# A three-helix minibinder against an actinomycete carrier domain

The starting design is a 65-residue minibinder that lays its first and third helices against a carrier domain-containing protein from Actinomycetes.

Target sequence: MTQTLDIERELCGHAAVGEAAVTVDGDRVVAFVVPAGGGLSLRELRAELGTEPDEFVVLTALPLAEDGQPDWAELSRSRKDLTRRRMPYTAPRTDTERYLAALWEDLIGVEDIGADDDFFTLGGHSLLAVRIRMRLQRDHGVTVAPEALFENSVLSEQAAVVDRTREA

Starting binder: SLYEEQINRGLKELKTEAEKKPLEAQRYYKKVNKKIQKILNSGEDPKDFYKEILKLIAELEKKLQ

Predicted structure:
């Protein structure tokens, strides 16, 4: 029995997930997920799965083939494009940008986070922003103003706020 | 607005977490949510209350752990 069908069944049964499709790309298990309408915490979703996919891709809608099945050809062919519809990928350039990219990945569960990606577009929200502030205080002794994470939601902008706060 | 939407998305996740907890925690969630909704529905700029709102969310997160 394939691991992908078990994961897909669990995702489709989850209250926060509207639609899901799971496939293998090389040796990676990739889960495409459409939120049911509220927020979606990928960290909480991962905690509730019996077997975790290697990657989540959050979508606004699942492309379907003429027979009503997921359009695997479109998903497989354009996965990099779907991920980058958020922004063209620009590698994180500073230590703070790399730290925040890893932190966002841990909290949101989206991989390949670039310097131009937006926290809220990727699935971030106020609870995850609170967790970022707590981690920054714990790991770097930096207390960022509560509103700053909302107002500077692009990775590079958020990193700049953190750096400015450390230098003040 | 963007701030109201993102605050409400975080509260919805916290509601789901609270539903897994004893009734006292669920009552505390409802009380905190009511405070935040009153601020959001008042027509006042949420910016003046960001620190308070995020503090309430942080306290609620800690109680639900």
């Amino acid at each position: 029995m394939t691991q992908t069908l078990d994961i897909e069944r669990e995702l489709c049964g989850h209250a926060a997930v509207g639609e899901a499709a799971v496939t293998v790309d090389g040796d990676r298990v990739v889960a495409f997920v459409v939120p049911a309408g509220g927020g979606l915490s990928l960290r909480e979703l991962r905690a509730e799965l019996g077997t975790e996919p290697d990657e989540f891709v959050v979508l606004t809608a699942l492309p379907l083939a003429e027979d009503g099945q997921p359009d695997w050809a479109e998903l497989s062919r354009s996965r990099k494009d779907l991920t980058r519809r958020r922004m063209p990928y620009t590698a994180p350039r500073t230590d703070t940008e790399r730290y925040l990219a890893a932190l966002w990945e841990d909290l949101i569960g989206v991989e390949d986070i670039g310097a131009d990606d937006d926290f809220f577009t990727l699935g971030g929200h106020s609870l995850l922003a609170v967790r970022i502030r707590m981690r920054l205080q714990r790991d770097h002794g930096v207390t960022v103003a509560p509103e700053a994470l909302f107002e500077n939601s692009v990775l590079s902008e958020q990193a700049a706020v953190v750096d400015r706060t450390r230098e003040a | 607005s963007l701030y109201e939407e993102q605050i409400n998305r975080g509260l919805k996740e916290l509601k789901t977490e609270a539903e897994k907890k004893p009734l006292e925690a669920q009552r505390y969630y409802k009380k905190v949510n009511k405070k935040i909704q009153k601020i959001l529905n008042s027509g006042e700029d949420p910016k003046d209350f960001y620190k308070e709102i995020l503090k309430l969310i942080a306290e609620l997160e800690k109680k639900l752990q």

On binder helix 1, Tyr3 and Gln6 rest against target Phe150, Gln6 and Ile7 hydrogen-bond through their backbones to target Ser126, and Arg9 and Glu13 meet the target loop at His125. On helix 3, Leu54 and Ile57 cover a hydrophobic patch formed by target Leu127, Val130, Pro146 and Phe150. Binder Glu17 and Glu61 both pair with target Arg131.

Every structure and outcome here comes from computing and comparing predicted complexes, and none is measured.

## Y3F/I7K/L14Q/K51I

The predicted effect of Y3F/I7K/L14Q/K51I on binding is strongly unfavorable. The original residues touch target Phe150, Ser126, Leu127 and Pro146, respectively, and the mutant cannot be placed reliably. Making positions 7 and 14 polar may spoil the binder's hydrophobic face, though no mutation can be singled out.

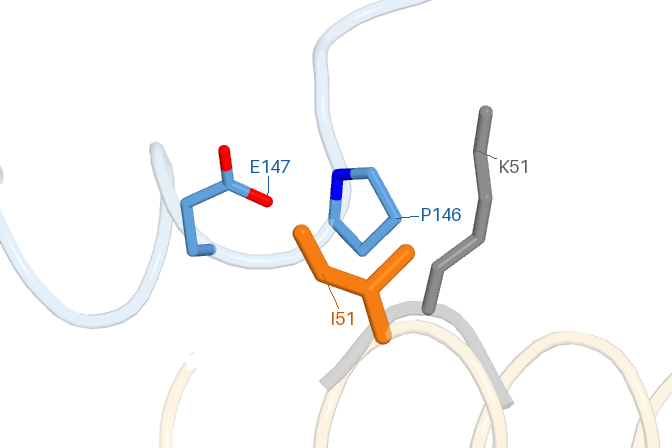
K51I overlaid on the earlier pose, with the old side chain gray, the new one orange, and target Pro146 and Glu147 blue. Throughout, dashed lines are the polar contacts of just the one model drawn; only those that persist from model to model count as bonds in the text.

## A58E

A58E yields a binder predicted to grip the target far more firmly than the starting design. On helix 3, Ala58 only grazes target Val130. Glutamate lies against target Val130 and Met134 and forms a salt bridge with Arg133, so it probably suits a site where a hydrophobic surface borders a positive charge. A58E is carried forward.

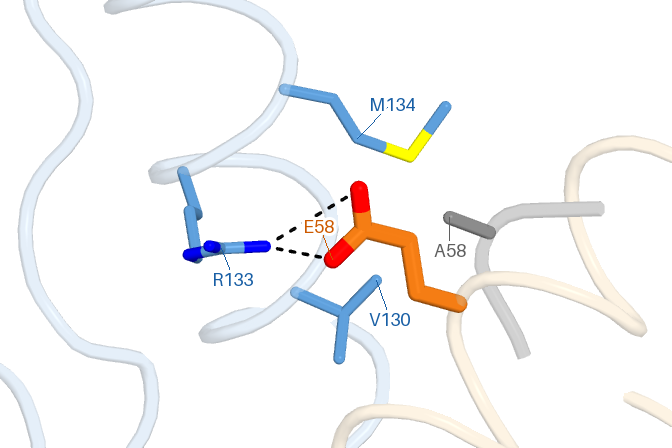
A58E beside target Val130, Arg133 and Met134.

## I7F

If I7F is applied, binding is expected to stay about level. The ring on helix 1 settles against target Ser126 and Phe150, but the backbone hydrogen bond from position 7 disappears and binder Tyr50 leaves Phe150. These changes may cancel, and the design is set aside.

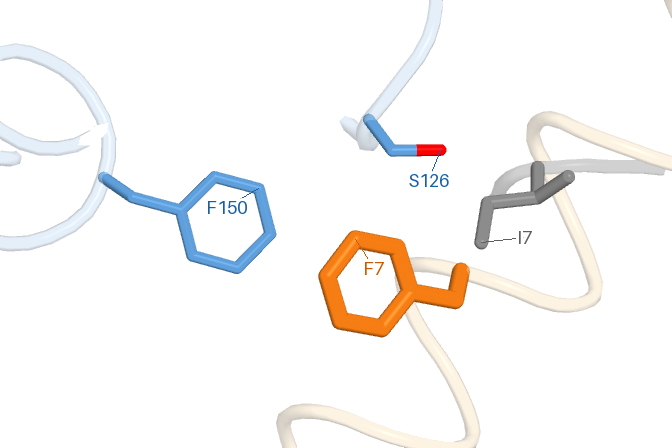
I7F beside target Ser126 and Phe150.

## L2W

Carrying L2W, the binder is predicted to be stronger than the best design so far. Leu2, at the start of helix 1, has no consistent partner, whereas tryptophan reaches target Phe120 and Phe150. Its broad ring plausibly covers aromatic surface that leucine misses. Binder Tyr50 also gains a hydrogen bond to target Glu151. L2W is kept.

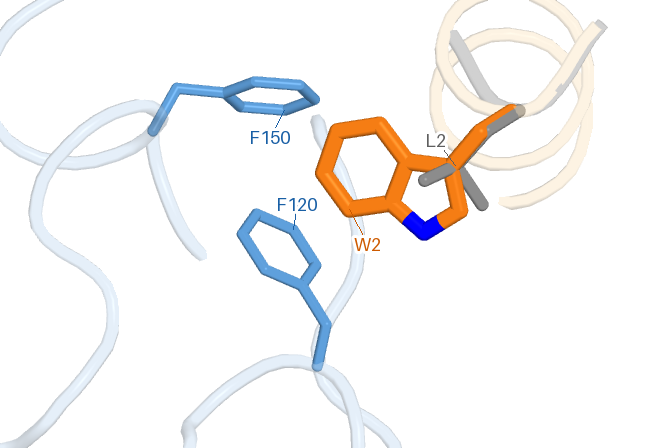
L2W near target Phe120 and Phe150, with the old binder overlaid on the new pose.

## Y50Q

The next mutation is Y50Q, and the computed result is essentially unchanged binding. Glutamine on helix 3 still touches target Glu147 and Phe150 and hydrogen-bonds to Glu151, suggesting that the ring is dispensable. The best design so far stands.

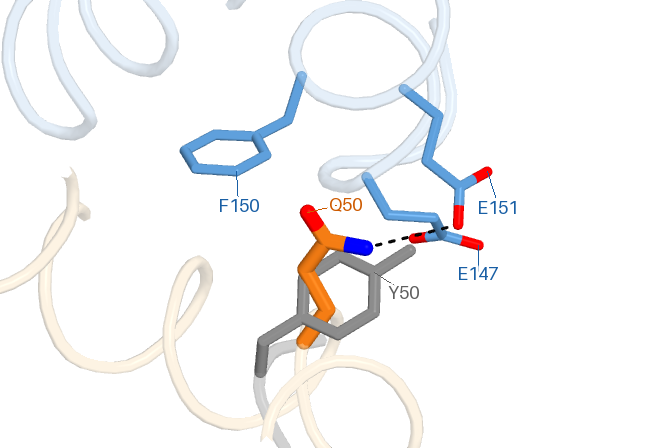
Y50Q beside target Glu147, Phe150 and Glu151.

## T16H

In the prediction, T16H looks like a wash. Neither threonine nor histidine at this helix 1 position engages the target consistently, which probably explains the indifference. Thr16 stays.

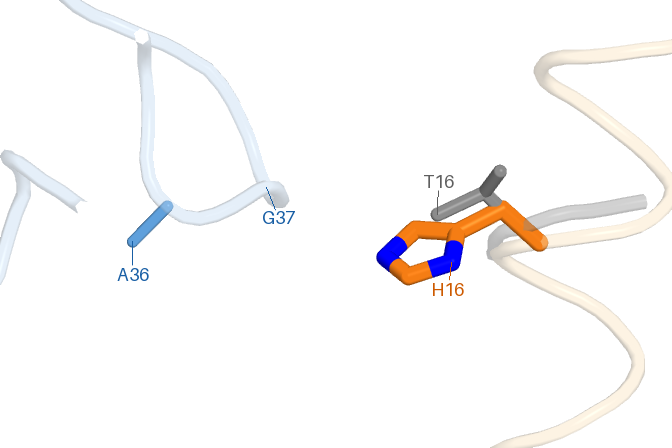
T16H with target Ala36 and Gly37.

## W2N/G10A/E13D/E17F

The modelled effect of W2N/G10A/E13D/E17F is heavily unfavorable, and no dependable pose emerges. Helix 1 gives up the ring that covers target Phe120 and Phe150, shortens the acid that reaches target His125 and Arg131, and loses a second acid near Arg131. Any of these could contribute, as could the methyl added at position 10.

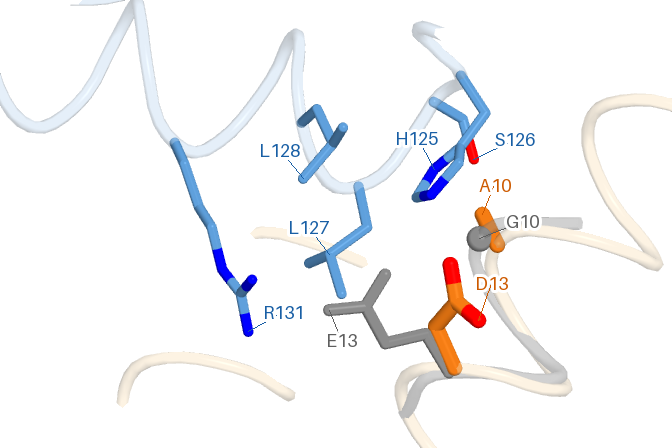
E13D and G10A overlaid on the earlier pose, near target His125, Ser126, Leu127 and Arg131.

## E13D/E17D/K51H/E58K

E13D/E17D/K51H/E58K gives a binder expected to hold far less firmly than the best design so far. Beforehand, binder Glu13, Lys51 and Glu58 form salt bridges with target Arg131, Glu147 and Arg133, respectively. A lysine facing Arg133 could be repelled, but the mutant's placement is uncertain and the effects cannot be separated.

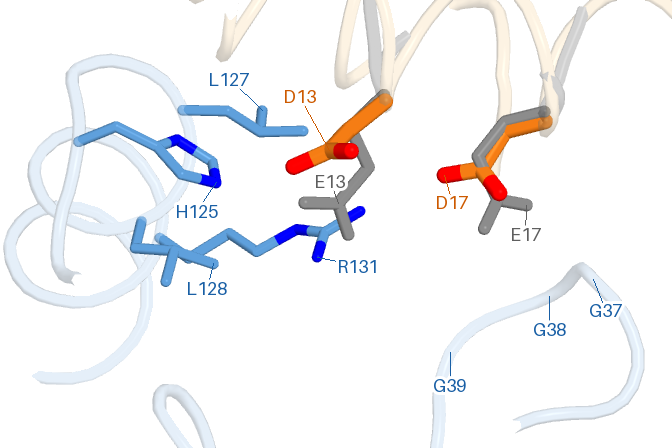
E13D and E17D overlaid on the earlier pose, near target His125, Leu127 and Arg131.

## G10P

With G10P, predicted binding falls sharply. Binder Gly10 sits within helix 1, just brushing target His125, Ser126 and Leu127. The mutant has no trustworthy pose, but proline adds bulk and lacks the amide hydrogen a helix needs, so it probably distorts this close approach.

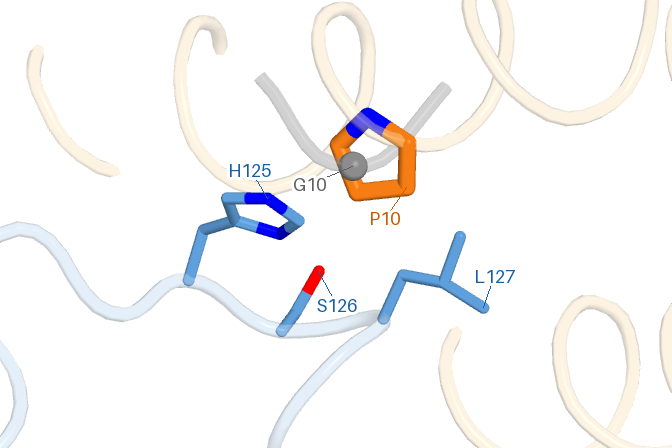
G10P beside target His125, Ser126 and Leu127.

## L54E

Carrying L54E, the binder is modelled as much weaker than the best design so far. Leu54 on helix 3 nestles against target Ser126, Pro146 and Phe150, while glutamate turns to target Val130 and pairs with Arg133. The binder shifts, and its Gln6 and Ile7 lose backbone hydrogen bonds to Ser126. A new salt bridge apparently cannot repay the lost hydrophobic fit.

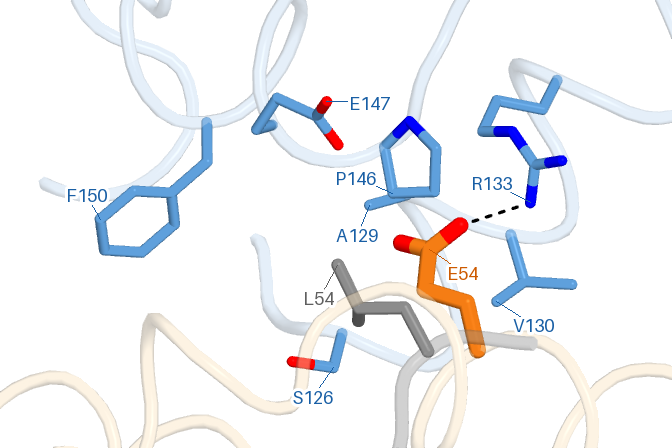
L54E among target Ser126, Val130, Arg133, Pro146 and Phe150.

## K62R

The binder next takes K62R, with no net effect on computed binding. Both long, basic side chains lean on target Met134 from late in helix 3, and they seem interchangeable. Lys62 stays.

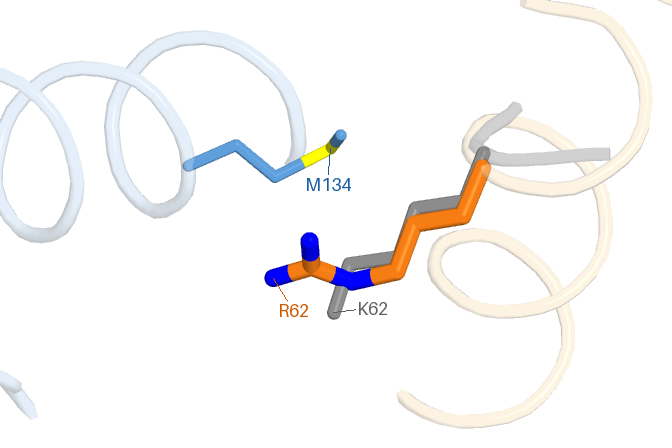
K62R beside target Met134.

## I7F/E17D/Y50Q/K55E

The I7F/E17D/Y50Q/K55E mutant looks like an improvement in predicted binding. Binder Phe7 reaches target Phe150, this time retaining the backbone hydrogen bond to target Ser126. Asp17 forms a salt bridge with target Arg131, which Glu17 only skims in the preceding best design. Gln50 preserves the hydrogen bond to target Glu151, and binder Tyr3 gains one to the same residue. Position 55 hardly meets target Pro146 with either side chain.

I7F and Y50Q are each neutral alone, so the gain may come from the other mutations or from the combination. All four are carried forward.

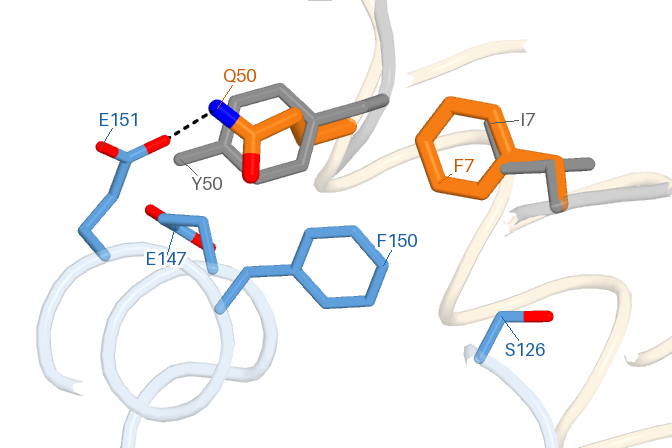
Y50Q and I7F near target Ser126, Glu147, Phe150 and Glu151, with the old binder overlaid on the new pose.

## Q6Y/D17M/L54I/I57N

The computed effect of Q6Y/D17M/L54I/I57N is severely unfavorable, leaving no credible pose. Beforehand, Gln6 fits against target Phe120 and Phe150, Asp17 pairs with target Arg131, and Leu54 and Ile57 cover the hydrophobic patch. Added bulk, lost charge, altered branching and new polarity are all plausible causes.

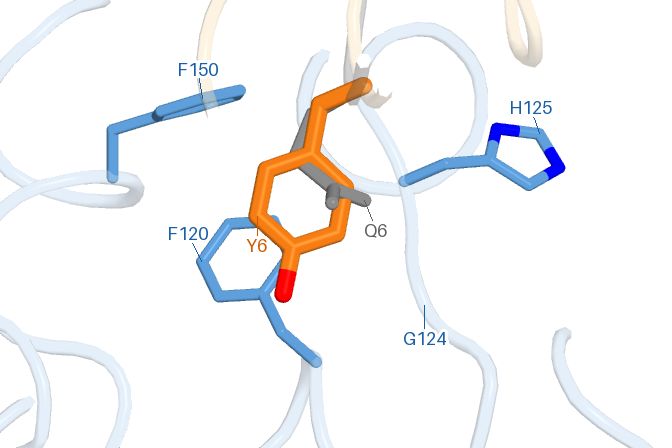
Q6Y overlaid on the earlier pose, near target Phe120, Gly124, His125 and Phe150.

## W2F/D17E/L40F/Q50L

W2F/D17E/L40F/Q50L yields a looser predicted grip than the best design so far. Binder Trp2 spans target Arg46, Phe120 and Phe150, while phenylalanine reaches only Phe120. Leu50 cannot hydrogen-bond to target Glu151, and binder Tyr3 loses its bond there too. These losses seem the likelier causes, since Glu17 keeps the bridge to target Arg131 and position 40, on helix 2, stays clear of the target.

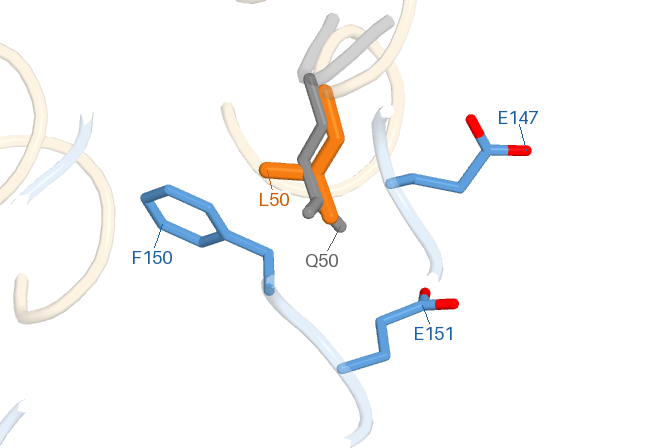
Q50L beside target Glu147, Phe150 and Glu151.

## L54A

If L54A is applied, binding is expected to drop steeply. Alanine still touches target Pro146 but falls short of Ser126 and Phe150, and binder Gln6 also loses Phe150. Together with L54E, this suggests that position 54 needs both hydrophobic character and enough volume.

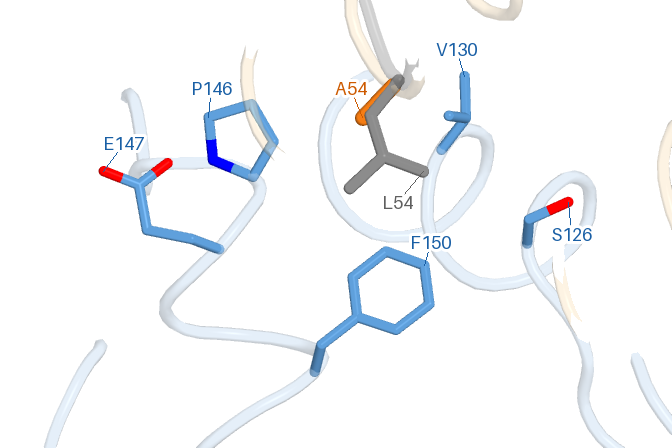
L54A among target Ser126, Val130, Pro146 and Phe150.

## F7W

With F7W, the binder is predicted to be far weaker than the best design so far. Tryptophan retains the backbone hydrogen bond to target Ser126 and the contact with target Phe150, while binder Leu54 loses touch with Ser126. The larger ring may crowd its neighbors, but the contacts do not explain so large a drop.

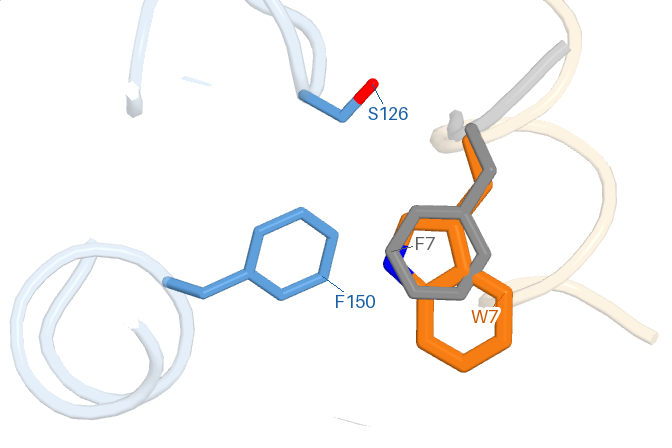
F7W beside target Ser126 and Phe150.

## W2F/R9K/G10A/Q50L

The binder takes W2F/R9K/G10A/Q50L, and modelled binding is impaired. Phe2 keeps target Phe120 and Phe150 but misses Arg46. Lys9 lacks arginine's hydrogen bonds to the target backbone at Gly123 and Gly124, and Leu50 forfeits the bond to target Glu151. Ala10 now presses on target Leu127, while the bonding around target Ser126 rearranges. The lost hydrogen bonds may outweigh the added packing, though no mutation is isolated.

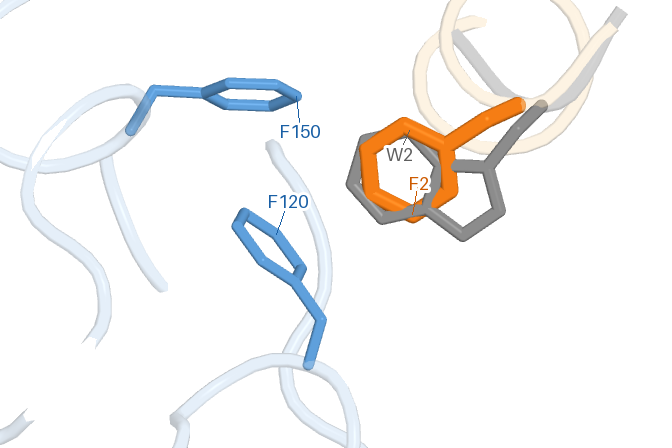
W2F near target Phe120 and Phe150, with the old binder overlaid on the new pose.

## W2K/Y3H/E61M/Q65V

Frankly, W2K/Y3H/E61M/Q65V looks like a long step backward in predicted binding. Lys2 abandons the target's aromatic patch, and His3 stays on target Phe150 without bonding to Glu151. Met61 adds contact with target Val130, but both it and binder Asp17 are left without salt bridges to target Arg131. The terminal position 65 remains marginal. Lost aromatic cover and lost charge pairing probably both matter.

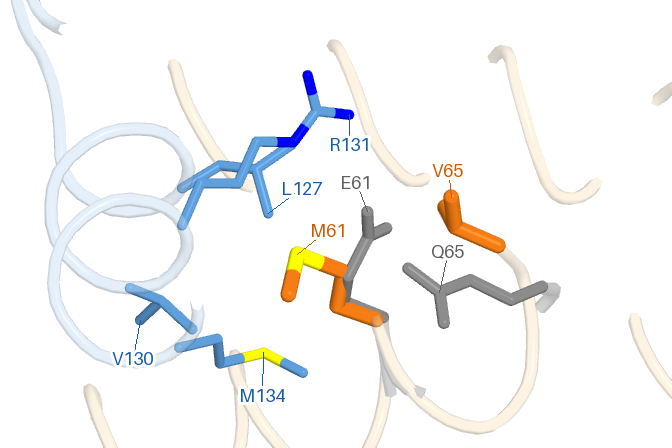
E61M and Q65V near target Leu127, Val130, Arg131 and Met134, with the old binder overlaid on the new pose.

## L2W/I7F/E17D/Y50Q/K55E/A58E

The best design overall combines A58E, L2W and I7F/E17D/Y50Q/K55E. Its interface is modelled with confidence, and it is predicted to bind far better than the start.

Final binder: SWYEEQFNRGLKELKTDAEKKPLEAQRYYKKVNKKIQKILNSGEDPKDFQKEILELIEELEKKLQ

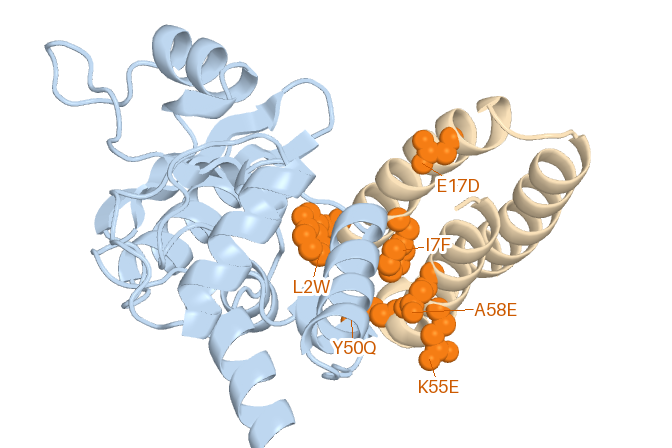
The whole final complex, with the target pale blue, the binder pale orange and the side chains that differ from the start as orange spheres.

The predictions favor a binder that covers the target's hydrophobic surface with well-sized side chains. Leucine at binder position 54 and tryptophan at position 2 have direct support from single mutations. Tyr3, Gln6 and Phe7 complete the cover around target Phe150, while Leu14 and Ile57 meet target Leu127.

Around that center, they favor acids facing the target's arginines: most clearly Glu58 for target Arg133, and also Glu13, Asp17 and Glu61 for target Arg131. Arginine at position 9 and hydrogen-bond donors at positions 3 and 50 appear useful, though the evidence comes mostly from combined mutations. Position 50 accepts tyrosine or glutamine, position 62 lysine or arginine, and position 16 threonine or histidine.

The predictions argue against proline at position 10, tryptophan at position 7, and a small or acidic residue at position 54. Less directly, they also disfavor removing the acids that face target Arg131 and Arg133, or disturbing the backbone hydrogen bonds to target Ser126.